Client: The target is UPF0125 protein FU658_05815 from Xanthomonadales, possibly just one domain of it: MAEDACIHVEVVHALPGRSWRVRVALPVGACVADALAQADLAKQVPGLDIDPARLAVFGRLVKPRDELHDGDRVEILRPLLADPKQVRRERARRS

The starting binder is a nanobody, numbered sequentially along its chain: QVQLVESGGALVQPGGSLRLSCAASGFTSENSNIRWYRQAPGKEREWVAGMFTAIGYISYEDSVKGRFTISRDDARNTVYLQMNSLKPEDTAVYYCNVFNGNNYWGQGTQVTVSS

Consultant: All structures and binding outcomes here are computed predictions, not measurements.

Client: The first round pairs two binder mutations, Glu30→Arg in CDR1 and Tyr57→Asp in CDR2. Glu30 has no lasting contact, while Tyr57 rests against the target's Pro52 and Pro64. Does the binder stick better?

Consultant: Yes, predicted binding improves, and this becomes the parent sequence. Arg30 also stays off the target. Asp57 keeps only Pro52, but the binder's Phe52 now reaches Pro64. The smaller residue may let that ring settle in, though neither mutation can be credited alone.

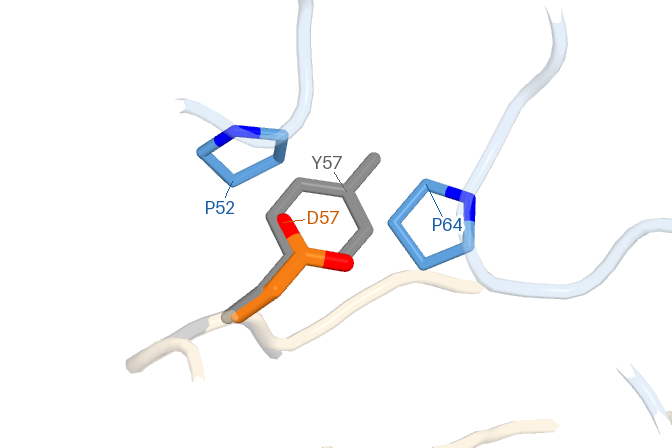
Tyr57→Asp beside the target's Pro52 and Pro64, with the old side chain gray, the new one orange and target residues blue. Each close-up shows one of several predicted models, with close polar atoms joined by dashes; the discussion ignores those that don't recur across predictions.

Client: Asn33 in CDR1 lies against the target's Ala33 and hydrogen-bonds to its backbone and to Asp34. Is Asn33→Lys neutral?

Consultant: No, it's predicted to be highly detrimental, with no reliable binding position. Lysine might seem suited to Asp34, but it is probably too long, and cannot both donate and accept hydrogen bonds as the amide does.

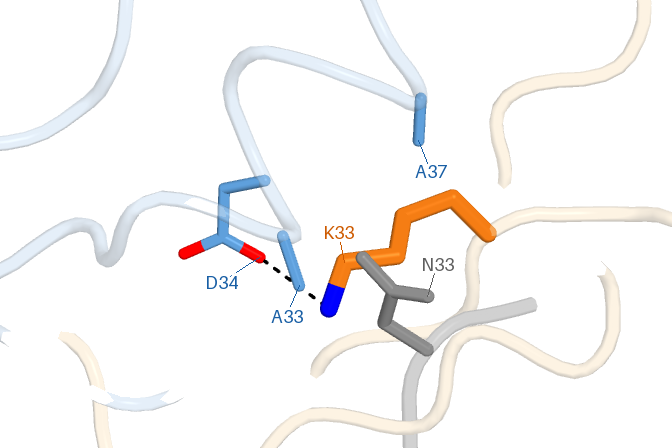
Asn33→Lys near the target's Ala33, Asp34 and Ala37.

Client: Rate Asn100→Gly in CDR3, where the asparagine has no persistent target contact.

Consultant: Harmful, the prediction says. Gly100 merely grazes the target's Leu26. The contacts don't explain the loss, though glycine may loosen the loop.

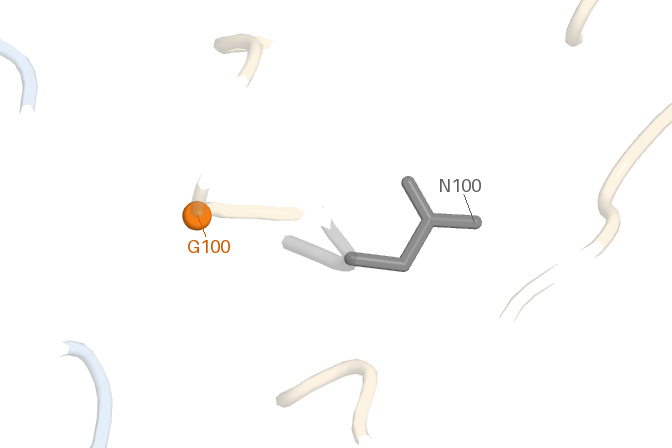
Asn100→Gly, with the old binder laid onto the new pose and no target residue close enough to draw.

Client: Do Asp57→Met and Gly101→Asn together strengthen binding? Asp57 touches the target's Pro52, and Gly101 in CDR3 brushes Gln38.

Consultant: No, predicted binding is worse, and the binder's placement becomes uncertain. Methionine might crowd the target, or CDR3 might need glycine's flexibility. I can't separate the two.

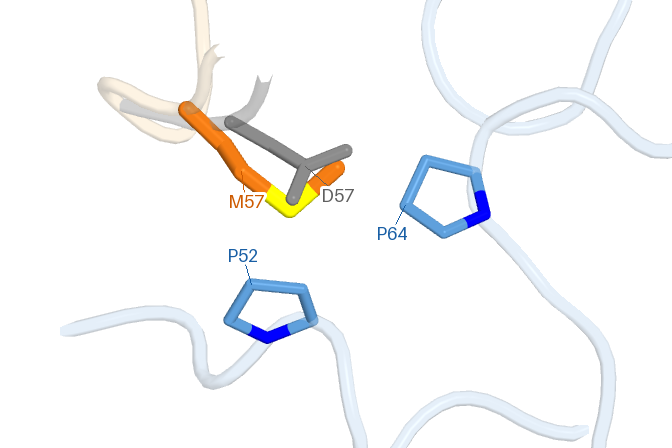
Asp57→Met beside the target's Pro52 and Pro64.

Client: The binder's Phe52 in CDR2 sits against the target's Ala33, Pro64 and Arg65. Is Phe52→Ile a neutral change?

Consultant: No, it's detrimental in the prediction, so Phe52 stays. Ile52 keeps Ala33 and Pro64 but misses Arg65, and the binder's Ile55 loses Leu36 and Pro64. A flat ring probably reaches the arginine and supports the surrounding loop better than a short, branched chain.

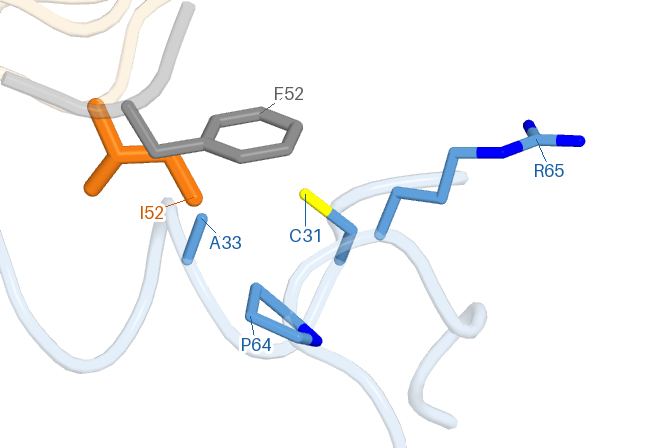
Phe52→Ile among the target's Cys31, Ala33, Pro64 and Arg65.

Client: Rate Arg35→Phe with Gly101→Leu. Arg35 in CDR1 forms a salt bridge with the target's Asp34, and Gly101 only skims Gln38.

Consultant: Very harmful, most likely, and no dependable complex is predicted. Phenylalanine cannot pair with Asp34's negative charge, which is a plausible cause, but the added bulk at 101 may contribute.

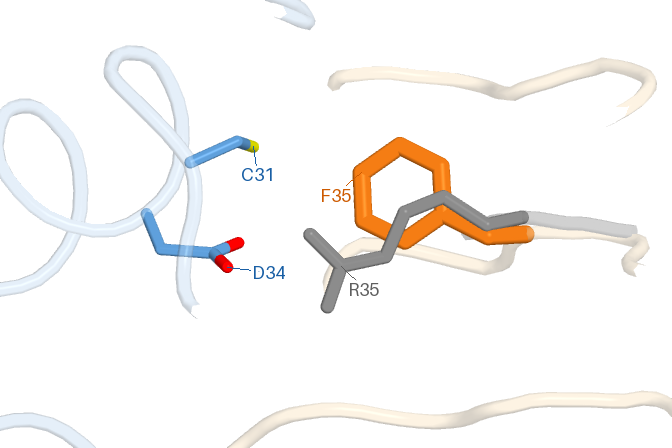
Arg35→Phe near the target's Cys31 and Asp34, with the variant laid onto the earlier pose.

Client: Does Arg35→Ser with Phe99→Asn help? Arg35 makes that salt bridge, and Phe99 in CDR3 nestles against the target's Leu26, Pro27, Asp34 and Gln38.

Consultant: No, predicted binding is far worse, with no trustworthy pose. Serine lacks the charge and asparagine lacks the broad hydrophobic face, so either or both could be responsible. The parent sequence stands.

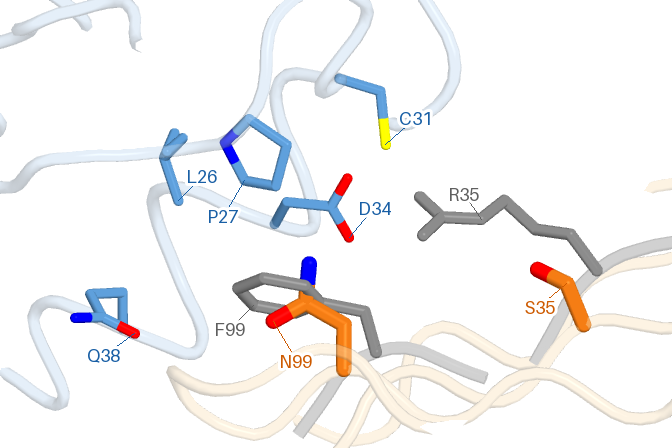
Phe99→Asn and Arg35→Ser near the target's Leu26, Pro27, Cys31, Asp34 and Gln38.

Client: Asn103 in CDR3 leans on the target's Pro27. Is Asn103→Leu neutral?

Consultant: No, it's predicted to be strongly beneficial, and it joins the parent sequence. Leu103 holds Pro27 and extends to Gly29. This stretch of target loop offers mostly nonpolar surface, which leucine probably covers better than a polar amide. As the only mutation here, it earns the credit.

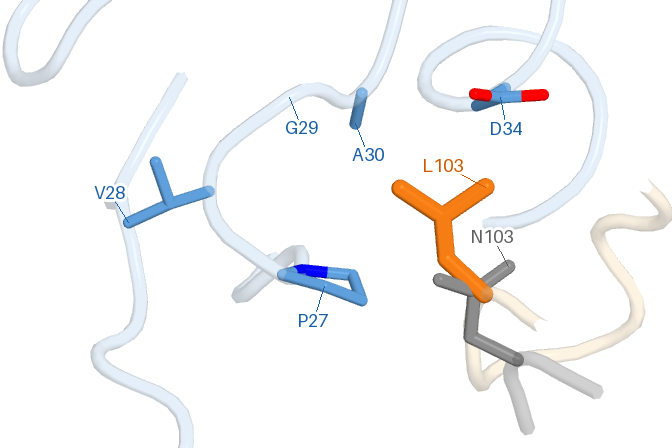
Asn103→Leu beside the target loop from Pro27 to Ala30, and Asp34.

Client: Rate Asp57→Gly, Asn102→Gln and Leu103→Phe together. Asp57 meets the target's Pro52, Asn102 in CDR3 grazes Pro27, and Leu103 covers Pro27 and Gly29.

Consultant: Very harmful, by the prediction. Gly57 and Gln102 have no lasting contacts, while Phe103 keeps leucine's partners and adds Ala30. Touching more of the target at one position evidently doesn't secure a gain. The lost Pro52 contact or an awkward fit of the ring could be to blame.

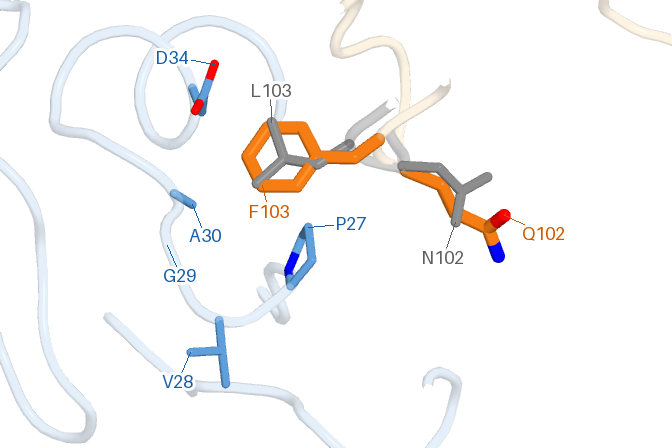
Leu103→Phe and Asn102→Gln near the target's Pro27 to Ala30 and Asp34.

Client: Do Ser29→Leu in CDR1 and Phe52→Tyr and Thr53→Pro in CDR2 make it stick better? Only Phe52 has steady contacts, with the target's Ala33, Pro64 and Arg65.

Consultant: Yes, predicted binding improves, and all three enter the parent sequence. Tyr52 keeps the same partners, and Leu29 and Pro53 stay clear of the target, so the contacts don't account for the gain. Proline might stiffen CDR2 in a useful shape, but that is conjecture.

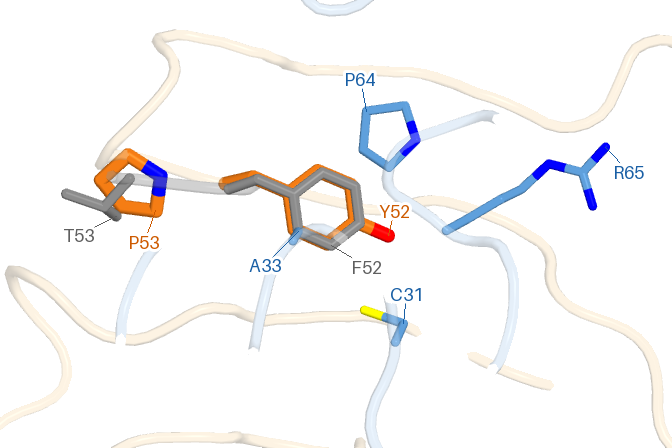
Phe52→Tyr and Thr53→Pro near the target's Cys31, Ala33, Pro64 and Arg65.

Client: Ile55 in CDR2 now sits among the target's Leu36, Ile50, Pro52 and Pro64. Is Ile55→Tyr neutral?

Consultant: No, the modelled effect is detrimental. Tyr55 retains Leu36 and Ile50 but loses both prolines. This hydrophobic patch seems to suit a compact aliphatic chain better than a long ring with a polar tip.

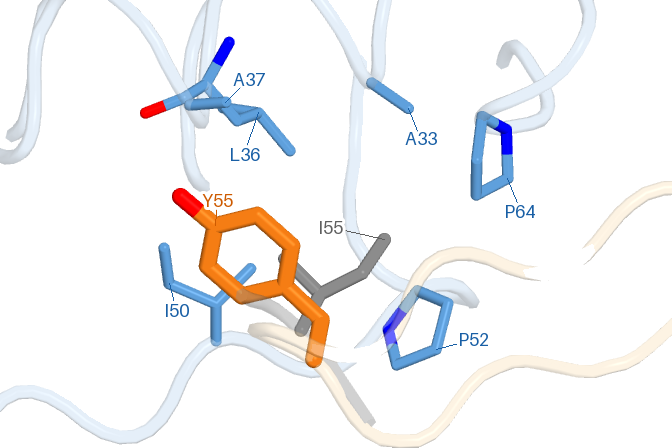
Ile55→Tyr among the target's Ala33, Leu36, Ala37, Ile50, Pro52 and Pro64.

Client: Rate Asn33→Arg, Ala54→Gly and Asn102→Asp. Asn33 hydrogen-bonds to the target's Ala33 and Asp34, Ala54 in CDR2 touches Ala37, and Asn102 brushes Pro27.

Consultant: Very harmful, most likely, with no credible pose predicted. Arginine, like lysine earlier, is probably too long for position 33. Losing the methyl group at 54 or adding a negative charge at 102 may also cost something.

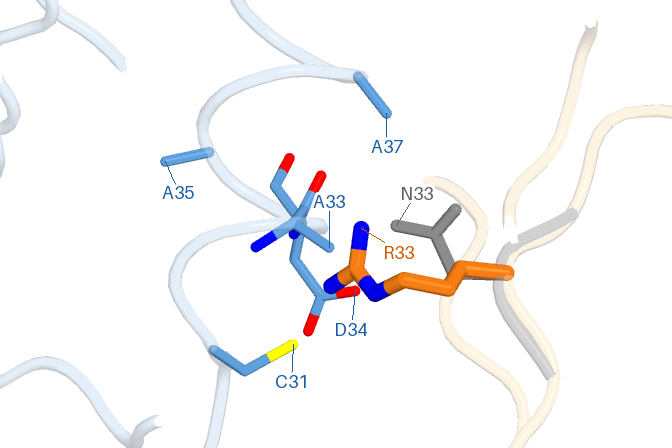
Asn33→Arg near the target's Cys31, Ala33, Asp34 and Ala37, with the variant laid onto the earlier pose.

Client: Do Asp57→Val, Phe99→His and Leu103→Met improve binding? Asp57 contacts the target's Pro52; Phe99 spans Leu26, Pro27, Asp34 and Gln38; and Leu103 lies on Pro27 and Gly29.

Consultant: No, binding is predicted to weaken. Val57 keeps Pro52, although the binder's Ile55 loses it. His99 stays on Pro27 and Asp34 and hydrogen-bonds to the latter, but gives up Leu26 and Gln38. Met103 trades Gly29 for Ala30. The new hydrogen bond apparently doesn't repay the combined changes in packing.

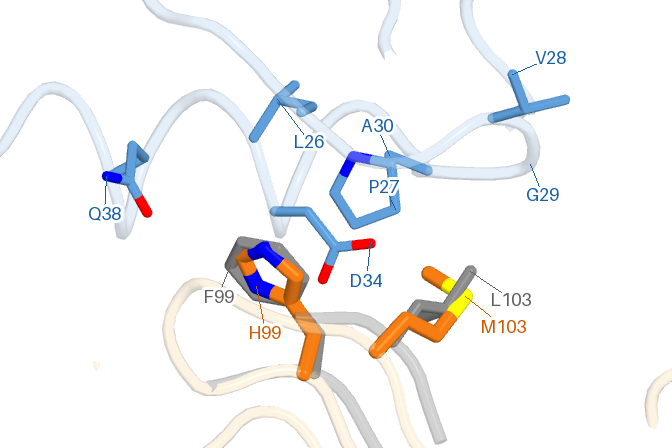
Phe99→His and Leu103→Met near the target's Leu26 to Ala30, Asp34 and Gln38.

Client: Is the combination of Tyr52→Phe, Ile55→Phe and Leu103→Gln neutral? Tyr52 touches the target's Ala33, Pro64 and Arg65; Ile55 meets Leu36, Ile50, Pro52 and Pro64; and Leu103 covers Pro27 and Gly29.

Consultant: No, it's severely detrimental in the prediction. Phe52 keeps its partners, and Phe55 even adds Ala33. However, Gln103 loses Gly29, and the binder's Phe99 loses Gln38. I suspect the return to an amide at 103, though the ring at 55 may also fit poorly.

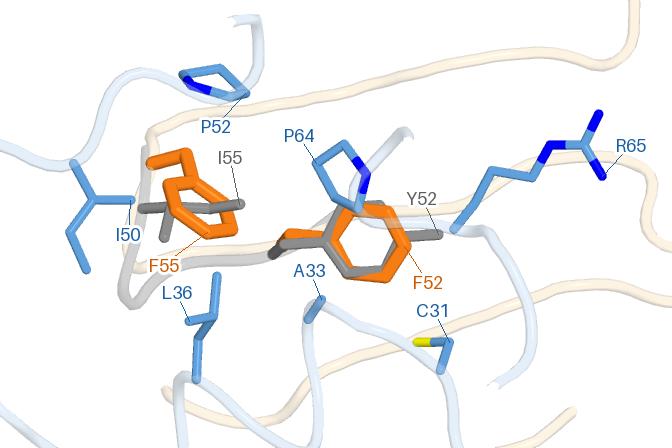
Ile55→Phe and Tyr52→Phe among the target's Ala33, Leu36, Ile50, Pro52, Pro64 and Arg65.

Client: Rate Arg35→Asn, Tyr52→Leu and Phe99→Leu. These replace the salt bridge to the target's Asp34, the ring on Ala33, Pro64 and Arg65, and the ring on Leu26, Pro27, Asp34 and Gln38.

Consultant: Very harmful, as modelled, and the binder has no convincing placement. Leucine is hydrophobic but lacks a flat aromatic face, and asparagine has no charge. With all three changed together, I can't apportion the loss.

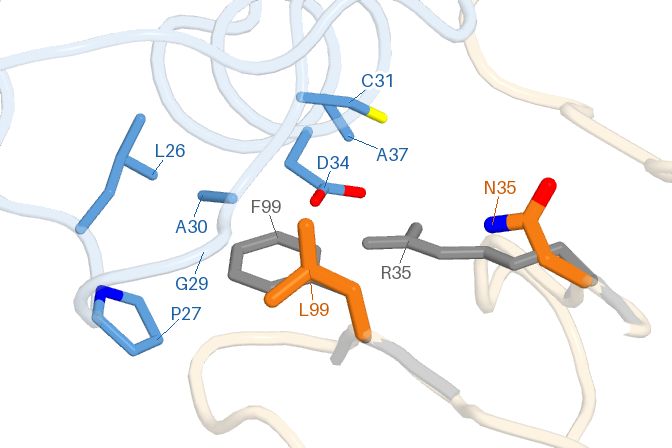
Phe99→Leu and Arg35→Asn near the target's Leu26, Pro27, Cys31 and Asp34, with the variant laid onto the earlier pose.

Client: Do Asp57→Tyr, Gly101→Tyr and Leu103→Asn tighten binding? Asp57 rests on the target's Pro52, Gly101 skims Pro27 and Gln38, and Leu103 contacts Pro27 and Gly29.

Consultant: No, predicted binding is far worse. Tyr57 regains Pro64, Tyr101 only grazes Gln38, and Asn103 loses Gly29. Elsewhere, the binder's Asn33 no longer nestles against Ala33, Tyr52 loses Pro64, and Ile55 loses Pro52. Undoing the leucine probably matters, and the rings at 52 and 57 may compete for Pro64, as the first round also suggests.

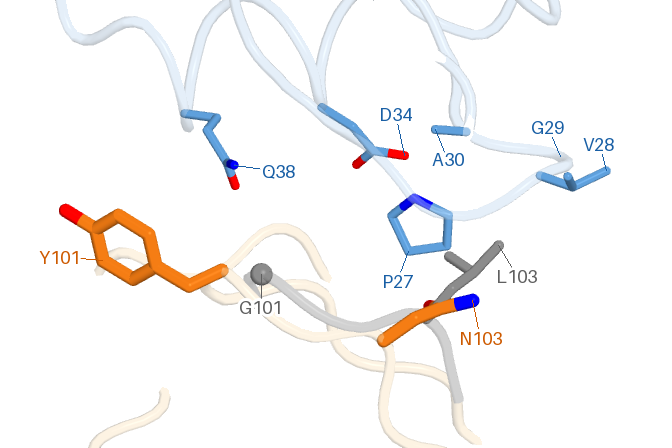
Leu103→Asn and Gly101→Tyr near the target's Pro27 to Ala30, Asp34 and Gln38.

Client: Which design is best overall?

Consultant: The parent sequence from round ten: QVQLVESGGALVQPGGSLRLSCAASGFTLRNSNIRWYRQAPGKEREWVAGMYPAIGDISYEDSVKGRFTISRDDARNTVYLQMNSLKPEDTAVYYCNVFNGNLYWGQGTQVTVSS

It carries Ser29→Leu, Glu30→Arg, Phe52→Tyr, Thr53→Pro, Tyr57→Asp and Asn103→Leu. It is predicted to bind far better than the starting nanobody, with a confidently modelled interface.

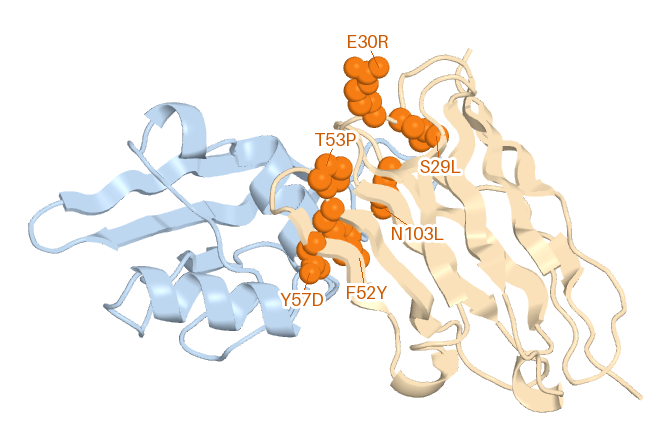
The final complex, with the target pale blue, the binder pale orange and side chains that differ from the start as orange spheres.

Client: What does this target want from a binder?

Consultant: At the target's Ala33 and Asp34, the predictions favor a compact hydrogen-bonding asparagine at binder position 33 and a positively charged arginine at 35. Every variant replacing either loses its reliable pose, although Arg35 is never changed alone.

In CDR2, they favor an aromatic ring at 52 against the target's Ala33, Pro64 and Arg65, with framework Trp47 also on Arg65. Ile55 suits the hydrophobic patch around Leu36 and Ile50, and Ala54 meets Ala37. Asp57 is the preferred partner for the target's Pro52, though the evidence comes only from combined mutations.

In CDR3, they favor Phe99 across the target's Leu26, Pro27, Asp34 and Gln38, and leucine at 103 on Pro27 and Gly29, the clearest single gain.

They argue against long basic residues at 33, aliphatic replacements at 52, tyrosine at 55, glycine at 100 and amides at 103. Less firmly, they discourage removing the charge at 35 or enlarging Gly101.